The target is a Fis family transcriptional regulator from Chloroflexineae.

Target sequence: MPVTLAEVQQLAEQLTPAEQAQLIAHLARRLAETTLIEFPPIPGYSTEDVRSLAREALAVKLYAQGSVSAGWAAQTLGISRRAFLDLLGAYRVPEFDDQIDVAAEARHE

Starting nanobody, numbered sequentially rather than by an antibody scheme: QVQLVESGGGLVQVGGSLRLSCVVSGSVHSMSLMGWYRQAPGKRREMVADILLGGNANYAGSVKGRFTISRDNAKKTSYLQMNNVKPEDTGVYYCRLIFGDIYWGQGTQVTVSS

The two are predicted to dock like this:
């Protein structure tokens, strides 16, 4: 079950002020490690769908132009490498040889 | 847990129509690629159609112009409209979903009779 904002707010109100400050600092740090983009609501798509579509399209685009590996893209999207390769097929993006060295990534290169 | 349940299979006459549905249940939101595959007796499973979250669809050449895939994201459902069916369309049809990983349904039998 996904957690709602209302549920988190109720739990956060039960924390001490010091704990609330620590939570704020933690969340601020996590947000500083992400790229945020603004996008208007799109009729027919939920907010979650827009976010997922944007992440998917960007990862595929970066892979297609050679900027990232298939492994990086899959990890970033939170899907398996096999799922990412199938997704490329649906976007009609050819696979590149950069996906051939999964073992090299595991070897610490 | 994520489960895919196909329905709508059965017996259909050559030239007829059939609509398959695949309902996704579980803690699922913002599904990625949805698709339909089929397996005829003695053959390997093959892609029939798939559809991206943004709505672009792809079809195998053997079904293009006869089958239409669609999806309803609010209902977590994909549909395969099969028109002008042929004996070669006989097989078990599997629903497929990419959401974190690849998920498959249990399959629904489609039998095209002459």
């Amino acid at each position: 079950m996904p957690v709602t904002l209302a549920e988190v707010q109720q739990l956060a109100e039960q924390l001490t002020p010091a704990e609330q400050a620590q939570l704020i600092a933690h969340l601020a740090r996590r947000l500083a490690e992400t790229t945020l983009i603004e996008f208007p609501p799109i009729p027919g798509y939920s907010t979650e769908d827009v976010r997922s579509l944007a992440r998917e399209a960007l990862a595929v685009k970066l892979y297609a132009q050679g900027s990232v590996s298939a492994g990086w893209a899959a990890q970033t999207l939170g899907i398996s490498r096999r799922a990412f390769l199938d997704l490329l097929g649906a976007y009609r993006v050819p696979e590149f040889d950069d996906q051939i060295d999964v073992a090299a990534e595991a070897r610490h290169e | 847990q994520v489960q895919l349940v196909e329905s709508g299979g059965g017996l259909v006459q050559v030239g007829g129509s059939l609509r398959l549905s695949c309902v996704v249940s579980g803690s699922v939101h913002s599904m990625s690629l949805m698709g339909w595959y089929r397996q005829a007796p003695g053959k390997r499973r093959e892609m029939v159609a798939d559809i991206l979250l943004g709505g672009n669809a792809n079809y195998a050449g053997s079904v293009k112009g006869r089958f239409t895939i669609s999806r309803d994201n609010a209902k977590k459902t994909s549909y395969l409209q099969m028109n002008n069916v042929k004996p070669e369309d006989t097989g078990v049809y599997y629903c497929r979903l990419i959401f974190g990983d690849i998920y498959w349904g249990q399959g629904t039998q489609v039998t095209v009779s002459s």

Nothing here is measured in a lab: every structure and outcome is a computed prediction.

Problem: Is N58F/I98V an upgrade over the starting design?

Solution: No, it's a large predicted downgrade and is dropped. The binder's Asn58, in CDR2, hydrogen-bonds to target Arg92 and the Ala90 backbone, while its Ile98, in CDR3, rests on target Ala83. Phenylalanine cannot make those side-chain bonds, and valine has less reach. Either could matter, but the variant cannot be placed reliably on the target.

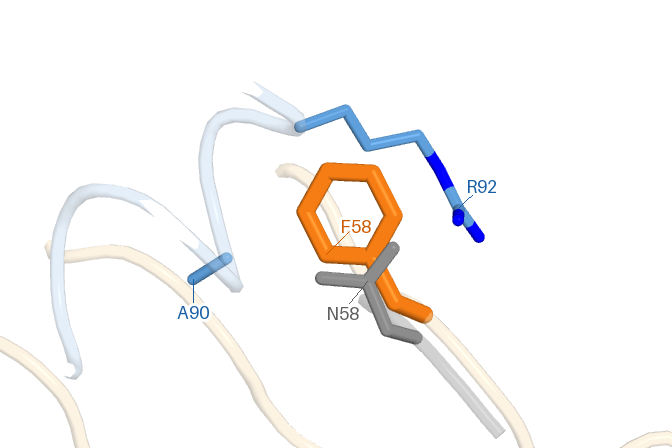
N58F beside target Ala90 and Arg92, with the old side chain in gray, the new one in orange and target residues in blue. Only one of the repeated predictions is pictured each time, with dashes for its possible hydrogen bonds; the description keeps to bonds found in a majority of the models.

Problem: How does G100R fare compared with the running best?

Solution: It is predicted to fare better and becomes the running best. Glycine and arginine at this CDR3 position make the same backbone-to-backbone hydrogen bond with target Ser80. Nearby, binder Ile98 gains contact with target Leu87. With no new contact from the arginine itself, the benefit may come from how the loop settles.

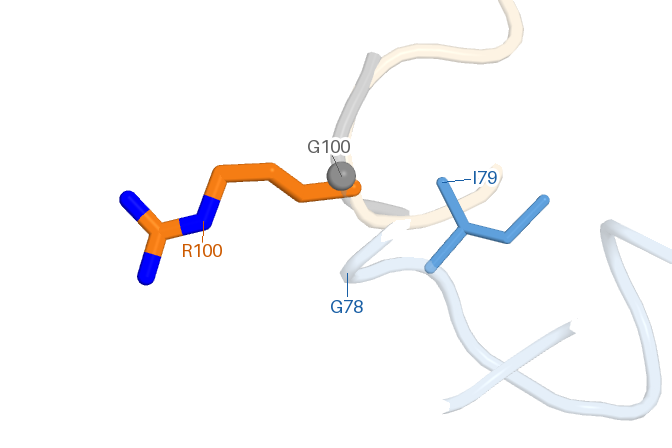
G100R with target Gly78 and Ile79.

Problem: Would you expect N58V/I98L to destabilise the complex?

Solution: Yes, the prediction is severe destabilisation, so neither replacement stays. Valine lacks the amide that binder Asn58 offers target Ala90 and Arg92. Leucine reshapes a side chain that now lies against target Ala83, Asp86 and Leu87. No dependable bound structure emerges to show what happens at either site.

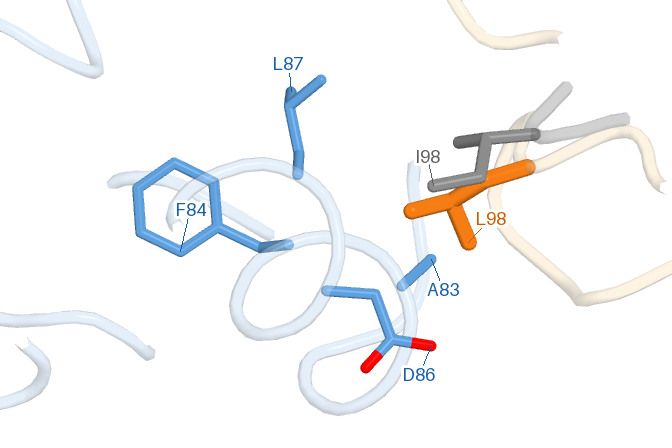
I98L, laid onto the earlier design's pose, with target Ala83, Phe84, Asp86 and Leu87.

Problem: True or false: compared with the running best, G54I/I98M changes binding very little.

Solution: False; predicted binding deteriorates sharply, and the pair is discarded. Binder Gly54, in CDR2, makes a backbone hydrogen bond to target Tyr45, which a bulky, branched isoleucine might disturb. Methionine puts a longer, floppier chain where binder Ile98 meets the target helix. Both explanations are guesses, since the variant's position on the target is uncertain.

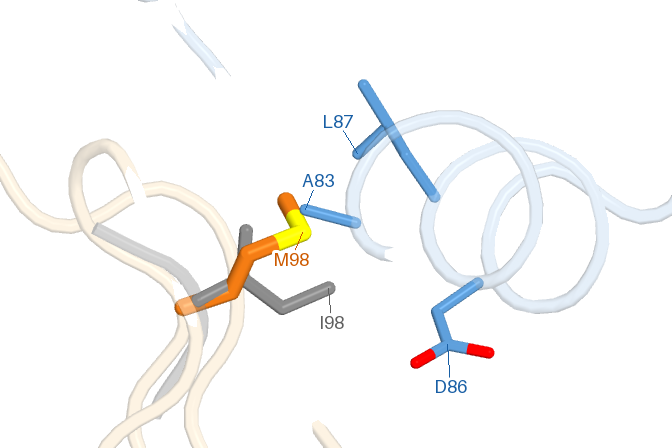
I98M with target Ala83, Asp86 and Leu87.

Problem: How does S32K/F99Y bind compared with the running best?

Solution: It is predicted to bind more tightly, and both replacements carry forward. In CDR1, Ser32 hydrogen-bonds to target Glu56. Lys32 turns that into a salt bridge, hydrogen-bonds to target Ser52 and lies against target Ile79 and Leu87. A charged tip on a long hydrocarbon stem seems well suited to this mixed patch.

Binder Tyr99 only grazes target Ile79, where Phe99 has no steady contact, and binder Ser30 loses its bond to target Ser52. The lysine has the richer contacts, but this round cannot divide the credit.

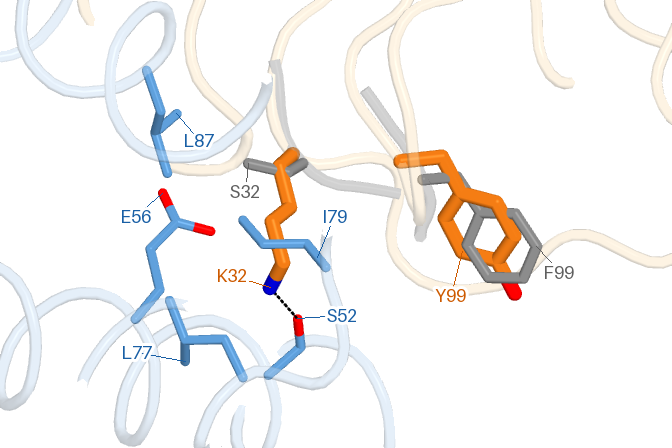
S32K/F99Y with target Ser52, Glu56, Leu77, Ile79 and Leu87.

Problem: What does Y99K/I102L do to binding?

Solution: It greatly weakens predicted binding, so the running best stands. Binder Tyr99 has only its light touch on target Ile79, whereas binder Ile102 sits against target Arg82, Ala83 and Asp86. Trading a ring for a charge might unsettle CDR3, or leucine might fit the helix poorly. There is no trustworthy pose to check either idea.

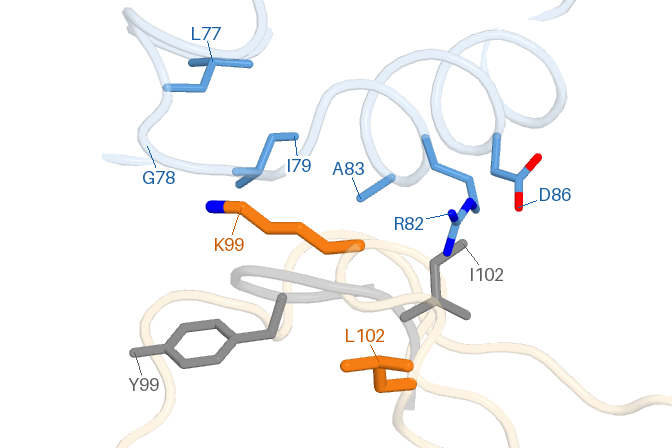
Y99K/I102L, laid onto the earlier design's pose, with target Leu77, Gly78, Ile79, Arg82, Ala83 and Asp86.

Problem: With Lys32 and Tyr99 now in the binder, is N58V/I98L an upgrade?

Solution: No, it's again a steep predicted downgrade and is set aside. This time the contacts can be read. Binder Val58 touches target Ala90 and Val93 but gives up asparagine's hydrogen bonds. Binder Leu98 meets the same residues as isoleucine, and binder Lys32 loses its packing against target Glu56. The missing hydrogen bonds are a plausible cause, though neither replacement is tested alone.

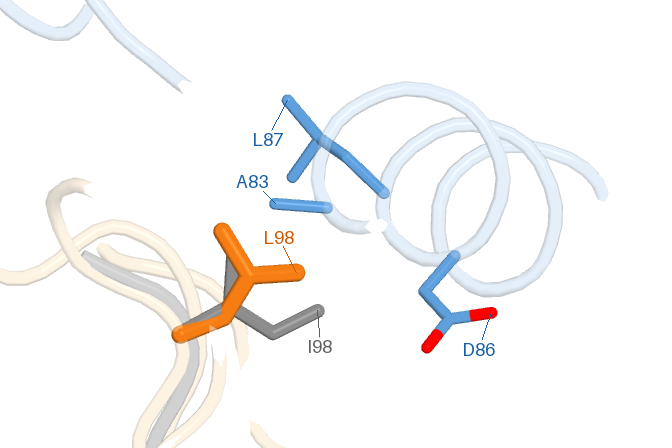
I98L with target Ala83, Asp86 and Leu87.

Problem: How does L53Y fare against the target?

Solution: It fares far worse in the prediction, so leucine stays. The binder's Leu53, in CDR2, nestles against the target's Asp49 and Leu53. Tyrosine reaches target Tyr45 and hydrogen-bonds to Asp49, but leaves the target's leucine behind.

Hydrogen bonds also vanish elsewhere: binder Ser30 to the target Glu48 backbone, binder Lys32 to target Ser52, and binder Gly54 to target Tyr45. The larger ring seems to win its contacts by displacing its neighbours.

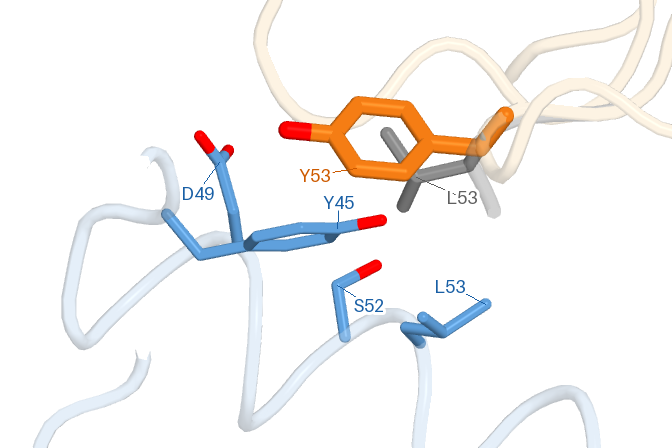
L53Y with target Tyr45, Asp49, Ser52 and Leu53.

Problem: Would you expect L33I to destabilise the complex?

Solution: Yes, the modelled complex is much less stable, and the replacement is rejected. Leu33, in CDR1, touches target Ala90. Isoleucine keeps that contact and adds target Leu87, but binder Ile98 loses Leu87 and binder Lys32 no longer packs against target Glu56. Branching closer to the backbone may disrupt how these side chains share the surface.

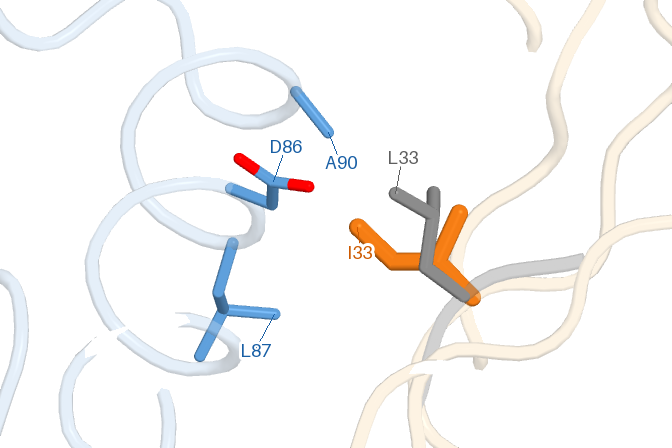
L33I with target Asp86, Leu87 and Ala90.

Problem: True or false: G54S/G55Y changes binding very little.

Solution: False; predicted binding improves, giving a new running best. Binder Ser54 keeps the backbone hydrogen bond to target Tyr45 and adds contact with target Leu53. Binder Tyr55 leans on target Tyr45, where glycine has no steady partner. Together they probably help by covering more nonpolar surface, even though binder Lys32 loses its bond to target Ser52.

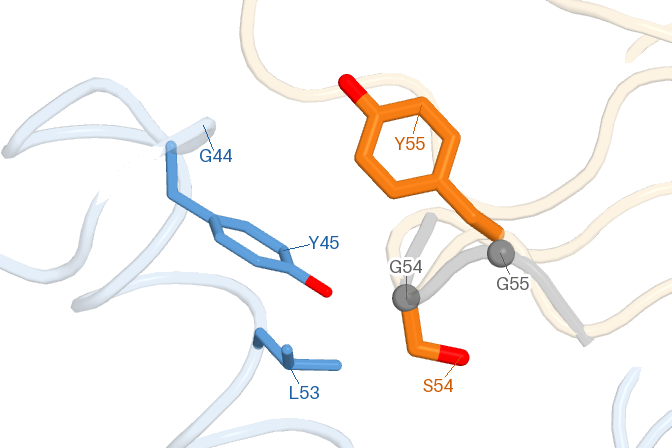
G54S/G55Y with target Gly44, Tyr45 and Leu53.

Problem: How does R100P bind compared with the running best?

Solution: It is predicted to bind far more weakly, so arginine remains. Proline touches target Ile79 but loses the backbone hydrogen bond to target Ser80 that glycine and arginine both make. Its constrained backbone, which lacks an amide hydrogen, is the likely reason.

Binder Ile102 also slips off target Asp86. Binder Lys32 regains target Ser52 and binder Leu33 reaches target Leu87, but these gains do not compensate.

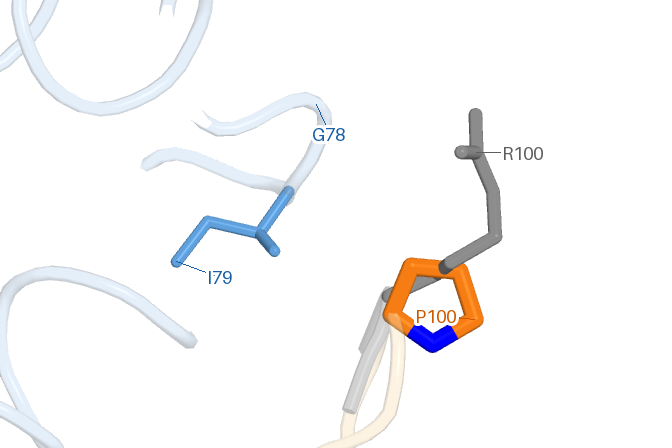
R100P with target Gly78 and Ile79.

Problem: What does H29T/A57E do to binding?

Solution: Nothing notable; predicted binding holds steady, and the running best is unchanged. At position 29 in CDR1, threonine rests against target Glu48 as histidine does. At position 57 in CDR2, neither alanine nor glutamate makes a lasting contact, which may be why the added charge is tolerated.

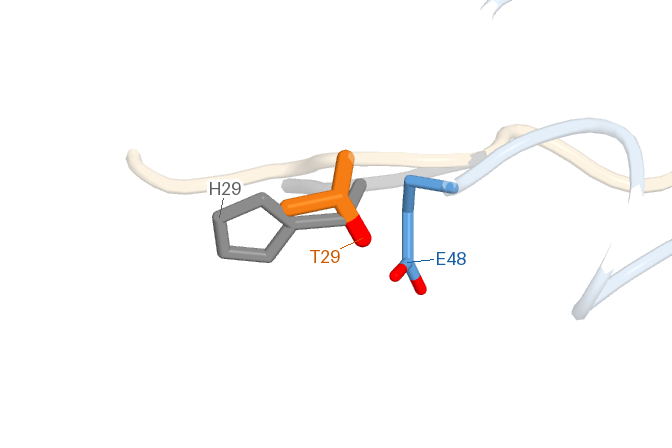
H29T with target Glu48.

Problem: Is L52V/R96G an upgrade over the running best?

Solution: No, it's a major predicted downgrade and is not kept. Binder Leu52 lies against target Ala90 and Tyr91, and binder Arg96 forms a salt bridge with target Asp86. Valine shortens the first side chain and glycine removes the second. Either loss could loosen the grip on this helix, though no reliable pose shows how.

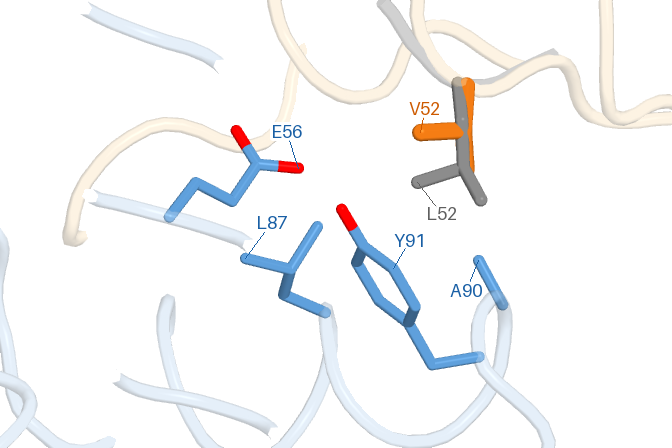
L52V, laid onto the earlier design's pose, with target Glu56, Leu87, Ala90 and Tyr91.

Problem: How does D50I/L52V fare compared with the running best?

Solution: It is predicted to fare much worse and is dropped. Binder Asp50, in CDR2, only brushes target Ala90, and the variant has no convincing placement. L52V is common to this round and the previous one, which suggests that leucine's reach matters. Still, making position 50 hydrophobic could do its own damage.

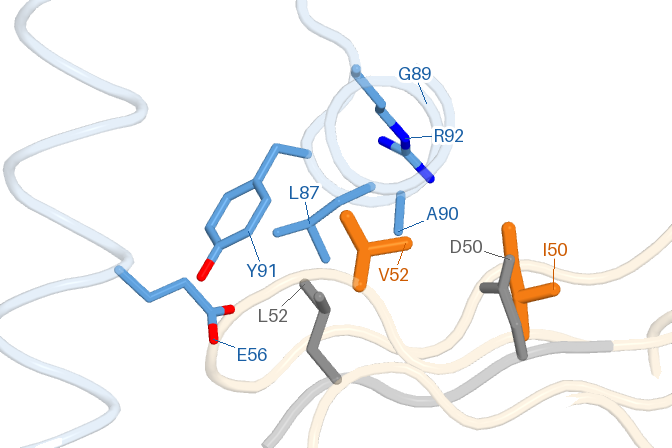
D50I/L52V, laid onto the earlier design's pose, with target Glu56, Leu87, Gly89, Ala90, Tyr91 and Arg92.

Problem: Would you expect S30H/D101Y to destabilise the complex?

Solution: Yes, the complex is predicted to be less stable, so neither replacement stays. Binder Ser30 hydrogen-bonds to target Asp49 and the Glu48 backbone. Histidine keeps the Asp49 bond but merely presses against target Glu48 and Ser52. In CDR3, Tyr101 likewise swaps aspartate's hydrogen bond to target Ser80 for simple contact. The extra bulk seems a poor substitute for those polar links.

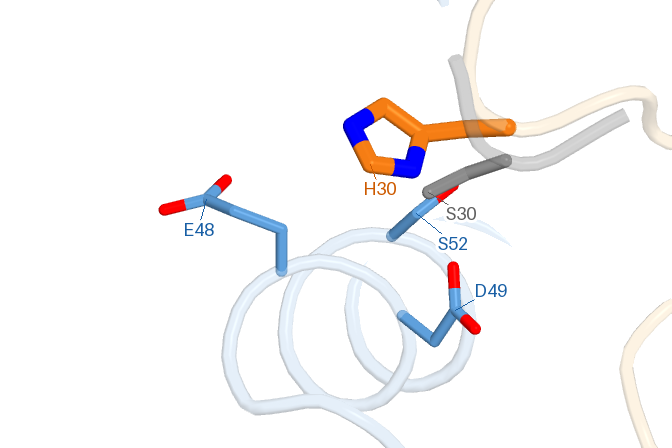
S30H with target Glu48, Asp49 and Ser52.

Problem: True or false: H29T alone changes binding very little.

Solution: True; predicted binding is about the same, and histidine is retained. Threonine only skims target Glu48, which histidine touches more fully, while binder Lys32 recovers its bond to target Ser52. Both rounds with this replacement suggest that the histidine ring is dispensable.

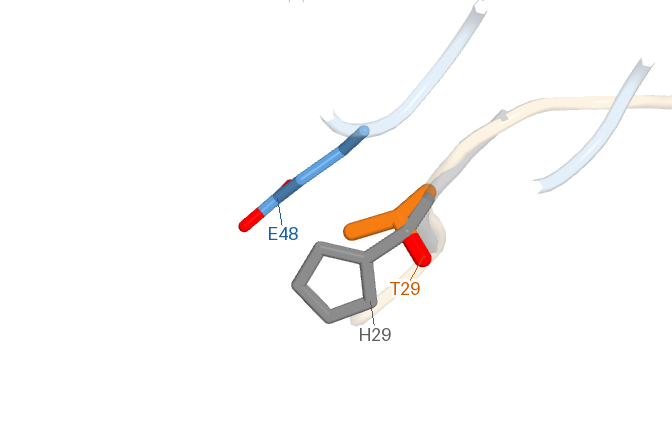
H29T beside target Glu48.

Problem: How does K32E/S54N bind compared with the running best?

Solution: It is predicted to bind more weakly and is set aside. Binder Glu32 puts a negative charge next to target Glu56, losing lysine's salt bridge and its contact with target Ile79. Binder Asn54 keeps serine's contacts. Elsewhere, binder Ser30 regains target Ser52 and binder Ile102 loses target Asp86. Charge repulsion is the likeliest explanation, although the pair does not isolate it.

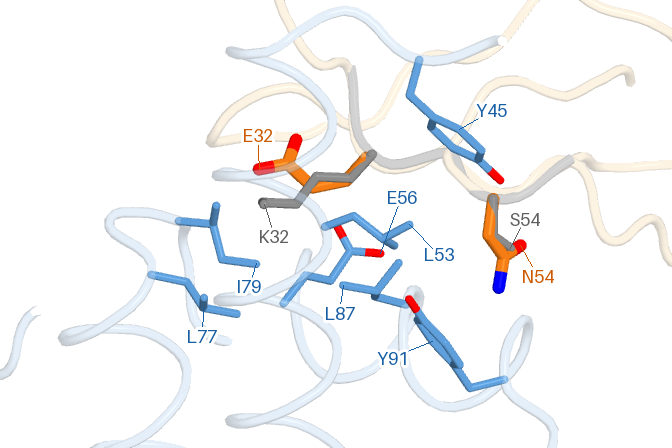
K32E/S54N with target Tyr45, Leu53, Glu56, Leu77, Ile79, Leu87 and Tyr91.

The best design overall carries S32K/G54S/G55Y/F99Y/G100R. It is predicted to bind far better than the start, with moderate confidence in the modelled interface.

Final sequence: QVQLVESGGGLVQVGGSLRLSCVVSGSVHSMKLMGWYRQAPGKRREMVADILLSYNANYAGSVKGRFTISRDNAKKTSYLQMNNVKPEDTGVYYCRLIYRDIYWGQGTQVTVSS

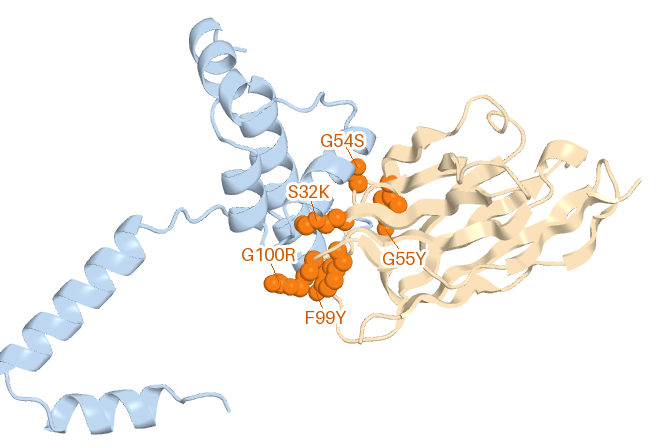
The whole final complex, with the target in pale blue, the binder in pale orange and side chains that differ from the start as orange spheres.

So what does this target want? Along its acidic helix, from Glu48 to Glu56, the predictions favor a small hydrogen-bonding serine at binder position 30, a long, positive lysine at 32 and leucine at 53. Near target Tyr45, they favor a small residue at binder position 54 paired with an aromatic at 55.

Across target Arg82 to Arg92, they favor keeping the binder's aliphatic Leu33, Leu52, Ile98 and Ile102, with Arg96 for the salt bridge and Asn58 for hydrogen bonds. At target Ser80, they favor binder Arg100, with its backbone free to bond, next to a polar Asp101. Apart from positions 33, 53 and 100, these preferences rest on paired replacements and are less certain.

The predictions argue against proline at binder position 100, tyrosine at 53, isoleucine at 33 and, probably, an acid at 32. Positions 29 and 57 tolerate the changes tried. Elsewhere, the favored designs add contact while preserving the backbone hydrogen bonds and the shapes of the aliphatic side chains already in place.